# Designing a minibinder against RecO

A phenylalanine on one of the target's helices sits in the middle of this site, with aliphatic side chains beside it and charged and polar ones farther out. The target is the DNA repair protein RecO from Candidatus Yanofskybacteria, possibly a single domain of it.

Target sequence: MKDIYSIINTMRAFIIKKIPIREYDELVICYTQEDGKQVYQAKSVLRSTSKQASHLDILNLVDFNLVQGNGHPIITSAYCLNAFSKIKSDIKALAVSFFIVELMDKVVMEGERDGSLWDFLSNKLNDINLFANKKDIFWQKEFKKIHAEAVNVLGYGKGLSIEEAVERRFGSLQLIQNVVR

The starting binder has 67 residues and meets the site with two helices: MSELERRLQRALDRVGARQARVILALMSAHDLPDLERRERSIRRLVRKYRRVNKEYRAVAAALAAAR

The predicted pose of the binder on its target:
Amino acid sequence: MKDIYSIINTMRAFIIKKIPIREYDELVICYTQEDGKQVYQAKSVLRSTSKQASHLDILNLVDFNLVQGNGHPIITSAYCLNAFSKIKSDIKALAVSFFIVELMDKVVMEGERDGSLWDFLSNKLNDINLFANKKDIFWQKEFKKIHAEAVNVLGYGKGLSIEEAVERRFGSLQLIQNVVR
Amino acid sequence: MSELERRLQRALDRVGARQARVILALMSAHDLPDLERRERSIRRLVRKYRRVNKEYRAVAAALAAAR
Repeated sequence: MKDIYSIINTMRAFIIKKIPIREYDELVICYTQEDGKQVYQAKSVLRSTSKQASHLDILNLVDFNLVQGNGHPIITSAYCLNAFSKIKSDIKALAVSFFIVELMDKVVMEGERDGSLWDFLSNKLNDINLFANKKDIFWQKEFKKIHAEAVNVLGYGKGLSIEEAVERRFGSLQLIQNVVR
Repeated sequence: MSELERRLQRALDRVGARQARVILALMSAHDLPDLERRERSIRRLVRKYRRVNKEYRAVAAALAAAR
């Protein structure tokens, strides 16, 4: 049974995670500017003819429209505002960005708008993209700064690592150790 | 846009799609629960990423020079 009401919203979000469902569709985990962390459906994006698939790549800042369905809201159109292509072409920048994405996936709760967390995500991805592909960046130092800011913006006490604070392992830290040293 | 620019843009789109797939695979590998399997997958995917990325950077540089 279809909803009696469908609301089309324009939404701006960072793409955090994609989970294939059914043959051609994905669940898209996003951090949205207006509604915090949300989960939406992307229909037919795994078809070879899809024009939407590249707009919804992980790390992209995207504007999209939503309609309400019986389950998760459905993305009806998407337009990538920033692909952060410099990050994606630099393994060290990518690894540090994966830490931020993993935070959003594992630690941030689905729910209400958090402007401080939005600003953190936006500012840090822009900073990392600016540093990407430069040979004189001390990434270990830059990562330590990002890690400390993450602990603070999430409201944890100073002196804790993120893994201690949330009692979870972060795979992105393994990648960082391997490529950043 | 010149024909060279169009050809380079199409090449960038193709290798960009390959890059996106490797990046997604690499992120997904970090969620693997078995440490040994996770380490093997990450090493393999970093090698694949480096190869795809080398091609991506070459095409991007050629496109920038053509503009």

Every complex here is a computed model, so each binding outcome is a prediction rather than a measurement. Each design is made from the current lead, initially the starting binder, and compared with it.

## L26V + Y49H + R50T

Binder Leu26 rests on that central phenylalanine, target Phe98. Binder Tyr49 hydrogen-bonds to the backbone of target Lys88 and Asp90 and lies against Ile91 and Leu94, while binder Arg50 only grazes the target.

The design ranks far lower, with no reliable binding mode. Shortening two interface side chains together may be responsible.

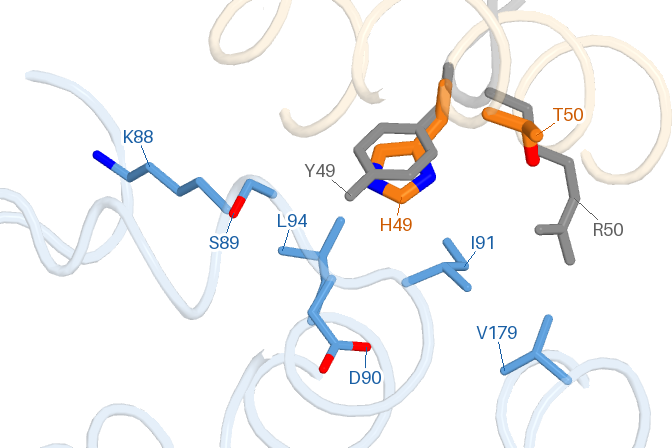
Y49H and R50T laid onto the earlier pose near target Lys88, Asp90, Ile91 and Leu94, with old side chains gray, new ones orange and target residues blue. Only one of the repeated predictions is pictured each time, with dashes for its possible hydrogen bonds; only those that persist from model to model count as bonds in the text.

## H30K + L35M + R57D

Binder His30 contacts target Phe98, Gly171 and Leu175. The binder's Leu35 brushes target Gln174, and its Arg57 hydrogen-bonds to target Asn133 and the Ser89 backbone.

The ranking hardly moves. Lys30 lies against target Glu102, Gly171 and Ser172, while Met35 and Asp57 find no steady partners. The Arg57 bonds may be dispensable, or offset by new packing from binder Val46.

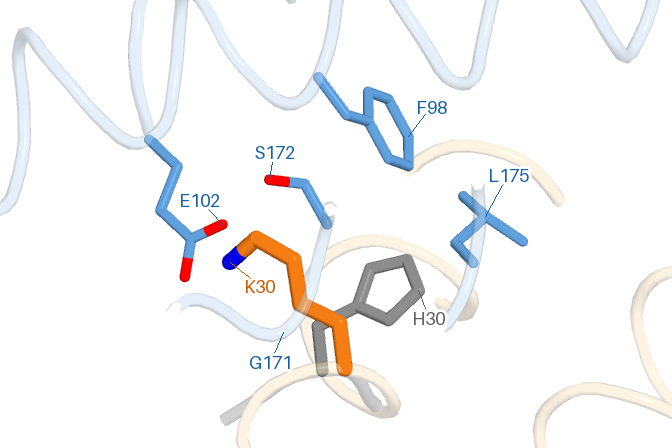
H30K beside target Phe98, Glu102, Gly171, Ser172 and Leu175.

## Q19R

Binder Gln19 leans on target Lys88 and hydrogen-bonds to its backbone.

This design ranks higher and becomes the current lead. Arg19 keeps both interactions and adds a hydrogen bond to target Ser89, probably thanks to its longer reach and extra donors. Binder Ile42 and Val46 also settle against target Leu175 and Val179, respectively.

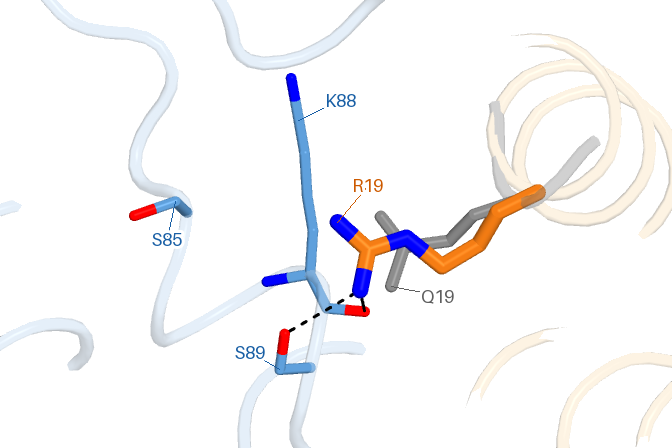
Q19R near target Ser85, Lys88 and Ser89.

## H30D + R38T + R50I

Binder His30 now touches target Glu102 and Gly171. Binder Arg38 hydrogen-bonds to target Gln174 near the like-charged Arg169, and binder Arg50 remains peripheral.

The combination ranks lower. Asp30 forms a salt bridge with target Lys106 but sits near the acidic Glu102 and Asp105. Thr38 keeps only packing, Ile50 has no steady contact, and binder Ile23 and Leu26 leave target Phe98. That loosened hydrophobic center plausibly outweighs the salt bridge.

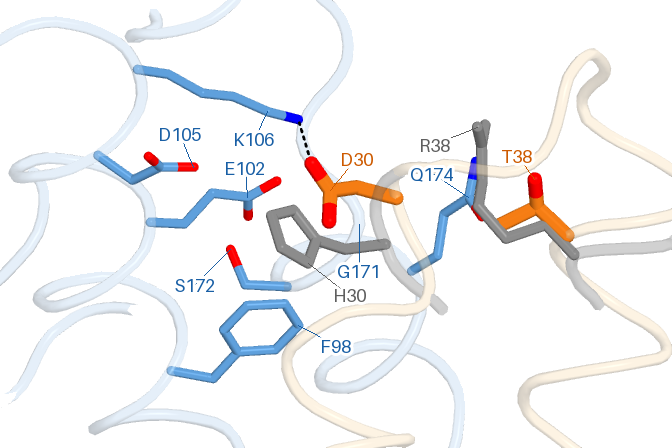
H30D and R38T with target Glu102, Asp105, Lys106 and Gln174.

## I42L + R43G

Binder Ile42 sits on target Leu175, and binder Arg43 skims target Asn178.

The design ranks about level with the current lead. Leu42 shifts to target Gln174 and Gly43 makes no lasting contact, apparently an even trade.

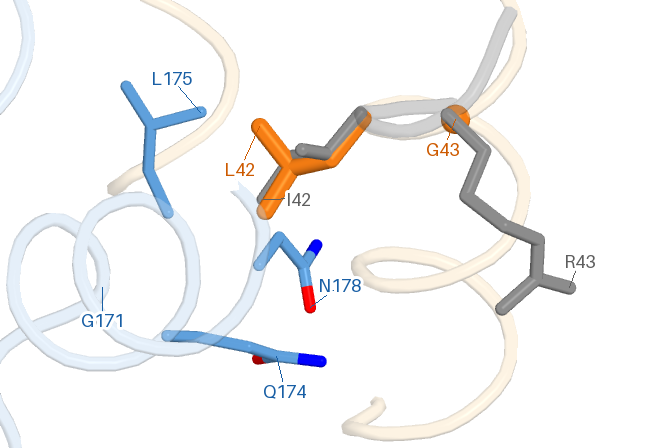
I42L and R43G near target Gln174, Leu175 and Asn178.

## I23P + L24V + V46I

Binder Ile23 nestles among target Ile58, Lys88, Leu94 and Phe98. The binder's Leu24 is marginal, and its Val46 contacts target Val179.

This one ranks far lower and has no dependable pose. Proline is the likeliest cause, since it disrupts helices and here replaces a central side chain, but it is not tested alone.

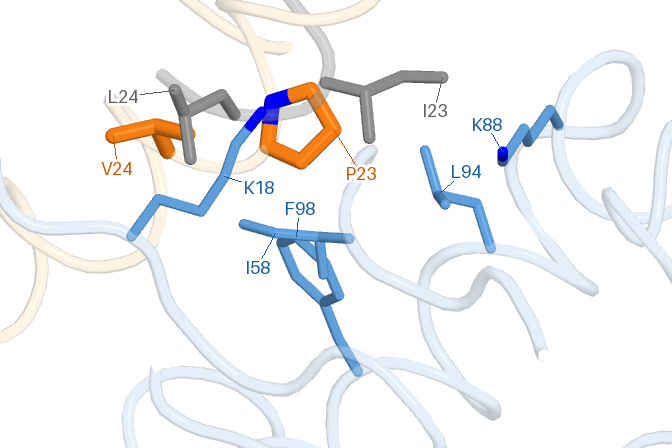
I23P and L24V with target Lys18, Ile58, Lys88, Leu94 and Phe98.

## R19E + M27I + R57I

Binder Arg19 and Arg57 both hydrogen-bond to target Ser89, while binder Met27 spans target Ile58, Phe98, Val101 and Glu102.

The result ranks far lower, and no convincing complex emerges. Glutamate and isoleucine cannot replace arginine's hydrogen-bond donors, and branched isoleucine may fit poorly where flexible methionine lies.

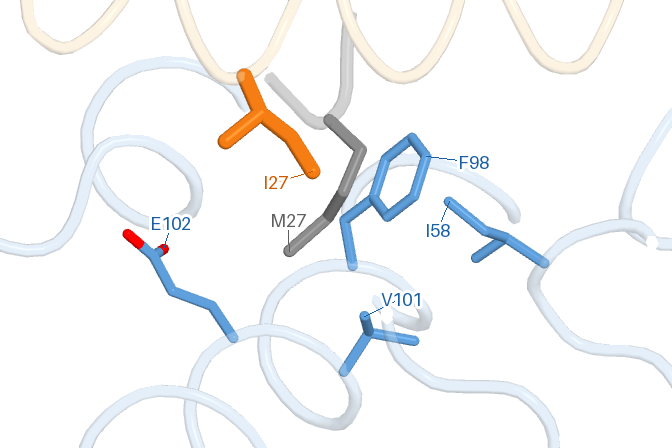
M27I among target Ile58, Phe98, Val101 and Glu102.

## H30E + R38Q + I42F

Binder His30 touches target Glu102 and Gly171, binder Arg38 is close to target Arg169, and binder Ile42 meets target Leu175.

Together these substitutions rank higher and form the new current lead. Gln38 replaces a like-charge pairing with a hydrogen bond to target Arg169, and Phe42 covers target Gly171, Gln174 and Leu175. Glu30 reaches target Phe98 and Ser172, despite lying near the acidic Glu102. Broader packing and less repulsion at position 38 could both contribute.

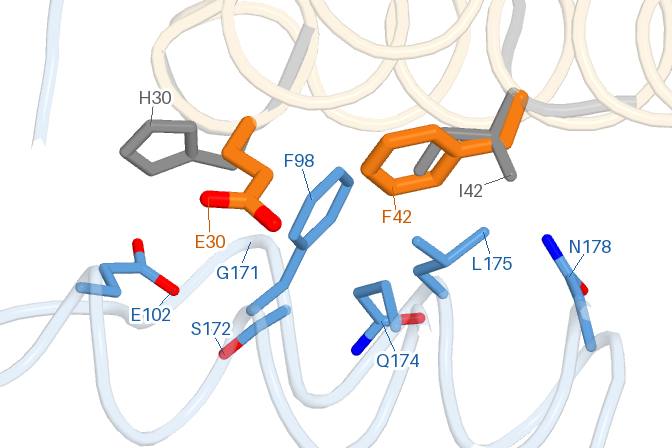
H30E and I42F with target Phe98, Glu102, Gly171, Gln174 and Leu175.

## E30L + L32Q

Binder Glu30 lies against target Phe98, Glu102, Gly171 and Ser172. In the binder's loop, Leu32 hydrogen-bonds through its backbone to target Arg169.

The pair ranks higher and is carried forward as the current lead. Leu30 keeps the same neighbors without putting a negative charge beside target Glu102, and Gln32 retains the backbone bond. Relief of repulsion is a reasonable explanation, though neither substitution is isolated.

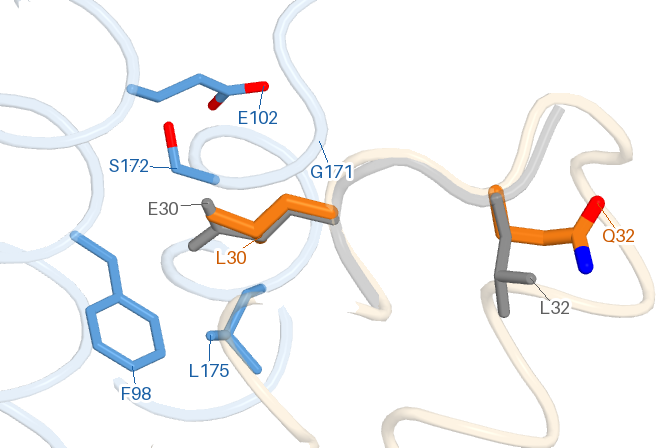
E30L and L32Q, with target Phe98, Glu102, Gly171 and Ser172.

## L30F + Y49L + Y56P

Binder Leu30 adjoins target Phe98, binder Tyr49 bonds to the backbone of target Lys88 and Asp90, and binder Tyr56 just reaches target Ser89.

With these changes the design ranks far lower and cannot be placed reliably. Crowding at position 30, the missing tyrosine hydroxyl and a proline in the second helix are all plausible causes.

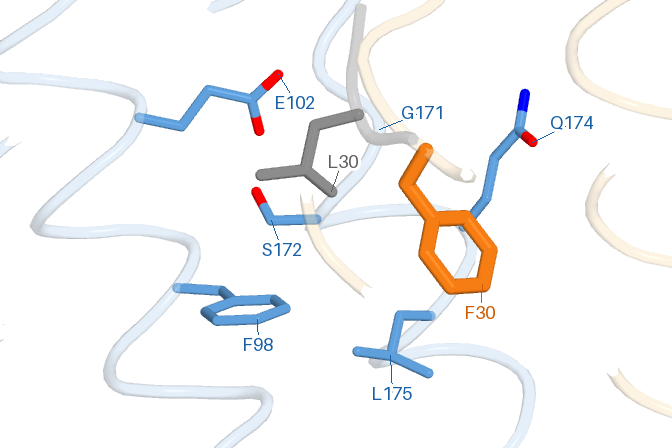
L30F beside target Phe98, Glu102, Gly171 and Leu175.

## F42Q

Binder Phe42 covers target Gly171, Gln174 and Leu175.

The ranking is essentially unchanged. Gln42 still touches target Leu175 and hydrogen-bonds to Gln174, Asn178 and the backbone of Gly171 and Leu175. Polar bonds seem able to stand in for the ring's packing.

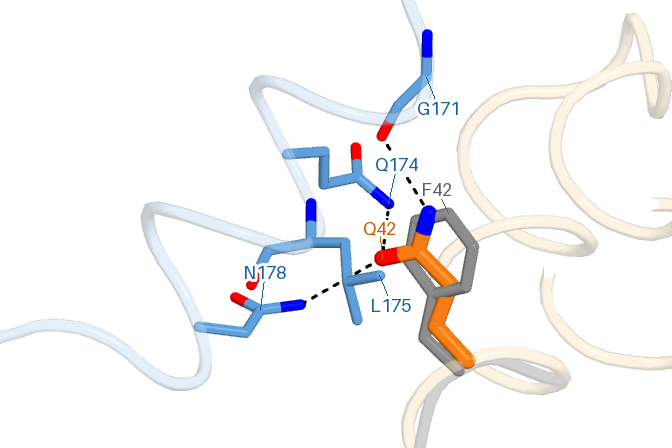
F42Q with target Gly171, Gln174, Leu175 and Asn178.

## R19K + A20F + D31S

Binder Arg19 engages target Lys88 and Ser89, and binder Ala20 is at the edge of target Asp57. Binder Asp31 forms a salt bridge with target Lys17, near Asp105.

This design ranks lower. Lys19 keeps only the bond to target Ser89, Ser31 has no steady partner, and Phe20 rests on target Asp57. The added ring probably cannot make up for the lost polar contacts and reduced packing elsewhere.

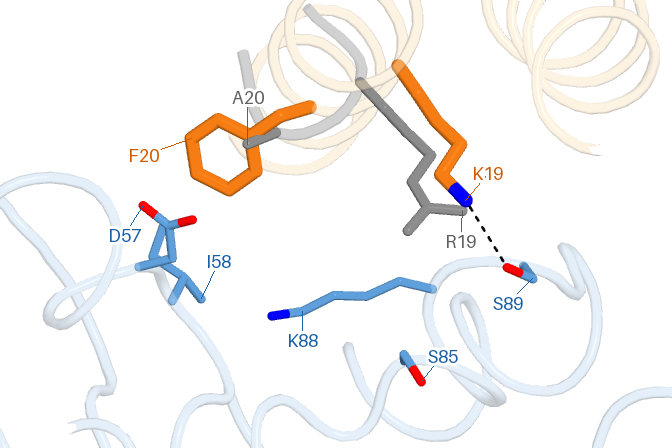
R19K and A20F near target Asp57, Lys88 and Ser89.

## D31Q + F42G

Binder Asp31 pairs with target Lys17, and binder Phe42 lies across target Gly171, Gln174 and Leu175.

The variant ranks far lower. Gln31 trades the salt bridge for a hydrogen bond to target Asp105, while Gly42 loses steady contact. Glycine likely leaves a gap and weakens the helix, although the lost bridge may also matter.

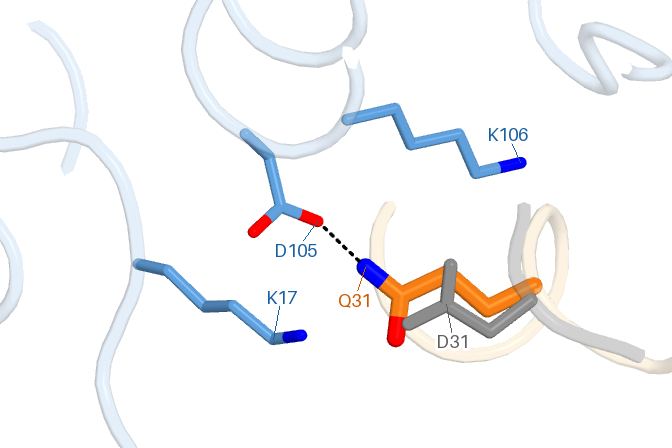
D31Q with target Lys17, Asp105 and Lys106.

## E39D + F42L + R57E

Binder Glu39 hydrogen-bonds to target Asn178, binder Phe42 covers the patch around target Leu175, and binder Arg57 bonds to target Ser89 and Asn133.

There is no clear change in rank. Asp39 bonds to target Gln174 and Asn178, Leu42 rests on target Gln174 and Leu175, and Glu57 bonds to target Ser89. Each retains a contact, which may be enough.

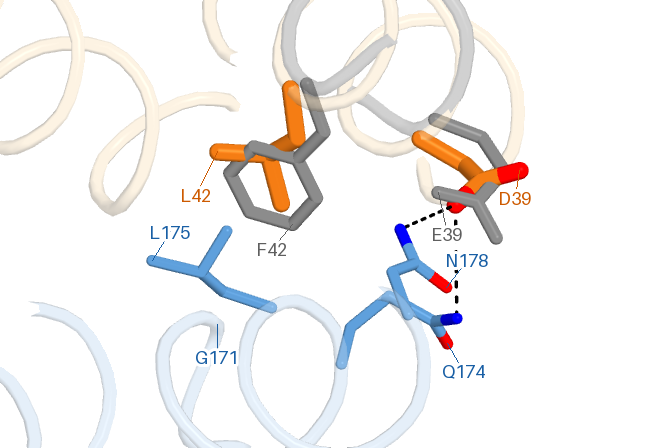
F42L and E39D near target Gln174, Leu175 and Asn178.

## E39N

Binder Glu39 hydrogen-bonds to target Asn178.

The design roughly ties with the current lead. Asn39 keeps that bond, suggesting the negative charge is unnecessary.

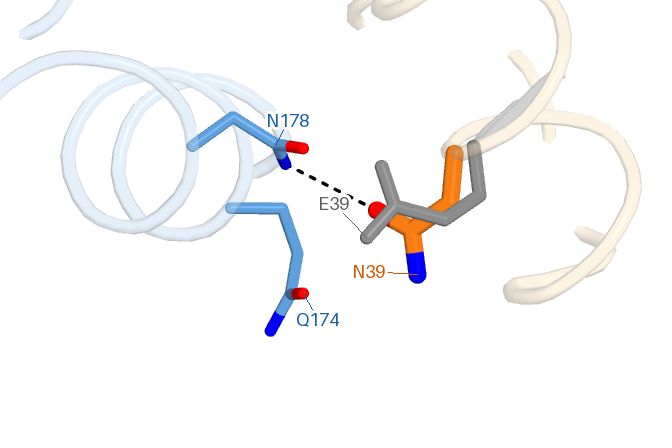
E39N beside target Gln174 and Asn178.

## E39I

The substitution again replaces binder Glu39, the partner of target Asn178.

It ranks about the same. Ile39 gives up the hydrogen bond and leans on target Gln174, so even the bond appears optional.

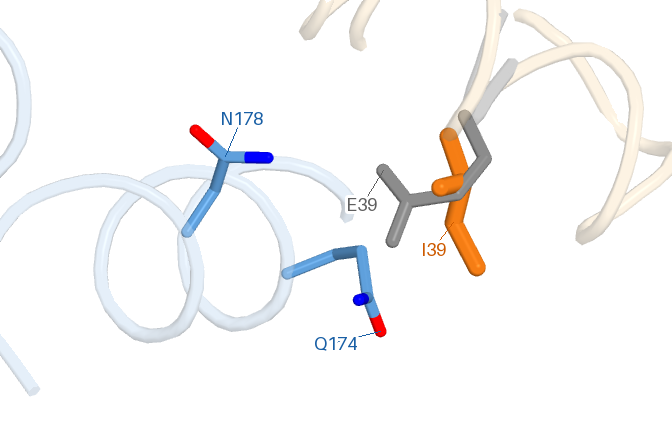
E39I beside target Gln174 and Asn178.

## R19T + Y49H

Binder Arg19 and Tyr49 both bond to the backbone of target Lys88, with Arg19 also reaching target Ser89 and Tyr49 reaching target Asp90.

The design ranks lower. Thr19 scarcely reaches target Lys88. His49 keeps the Lys88 bond and touches target Ser89 and Ile91, but loses Asp90 and Leu94. The shorter side chains apparently hold this stretch less well.

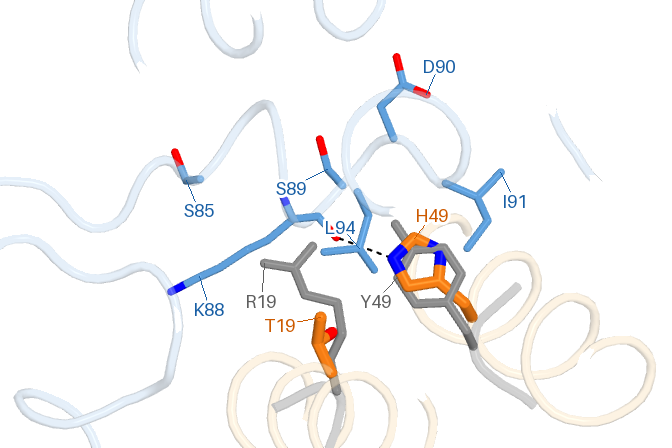
Y49H and R19T with target Lys88, Ser89, Asp90, Ile91 and Leu94.

## What RecO wants from a binder

The best design overall carries Q19R + H30L + L32Q + R38Q + I42F. It ranks far higher than the start, and its interface is predicted with confidence.

Final sequence: MSELERRLQRALDRVGARRARVILALMSALDQPDLERQERSFRRLVRKYRRVNKEYRAVAAALAAAR

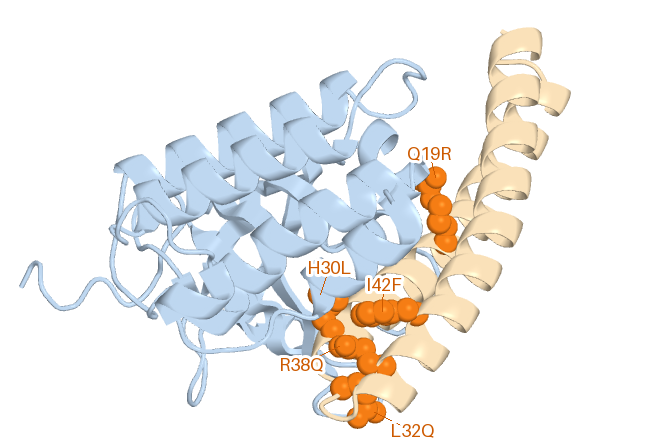
The final complex, with the target pale blue, the binder pale orange and side chains that differ from the start as orange spheres.

The predictions favor a hydrophobic center, with binder Ile23, Leu26, Met27 and Leu30 gathered around target Phe98. They also favor long hydrogen-bond donors facing target Lys88 to Asp90, supplied by binder Arg19 and Tyr49. Only Arg19 shows its benefit in a single substitution, so the other preferences are less certain.

On the binder's second helix, position 42 appears to need a substantial side chain against target Gln174 and Leu175, and phenylalanine, leucine and glutamine all serve. Neutral Gln38 suits target Arg169, while positions 39 and 57 are tolerant. Binder Asp31, opposite target Lys17, looks worth keeping.

The models argue against proline in either helix, glycine at position 42 and shorter side chains at 19 or 49. They also prefer leucine to an acid at position 30, next to target Glu102.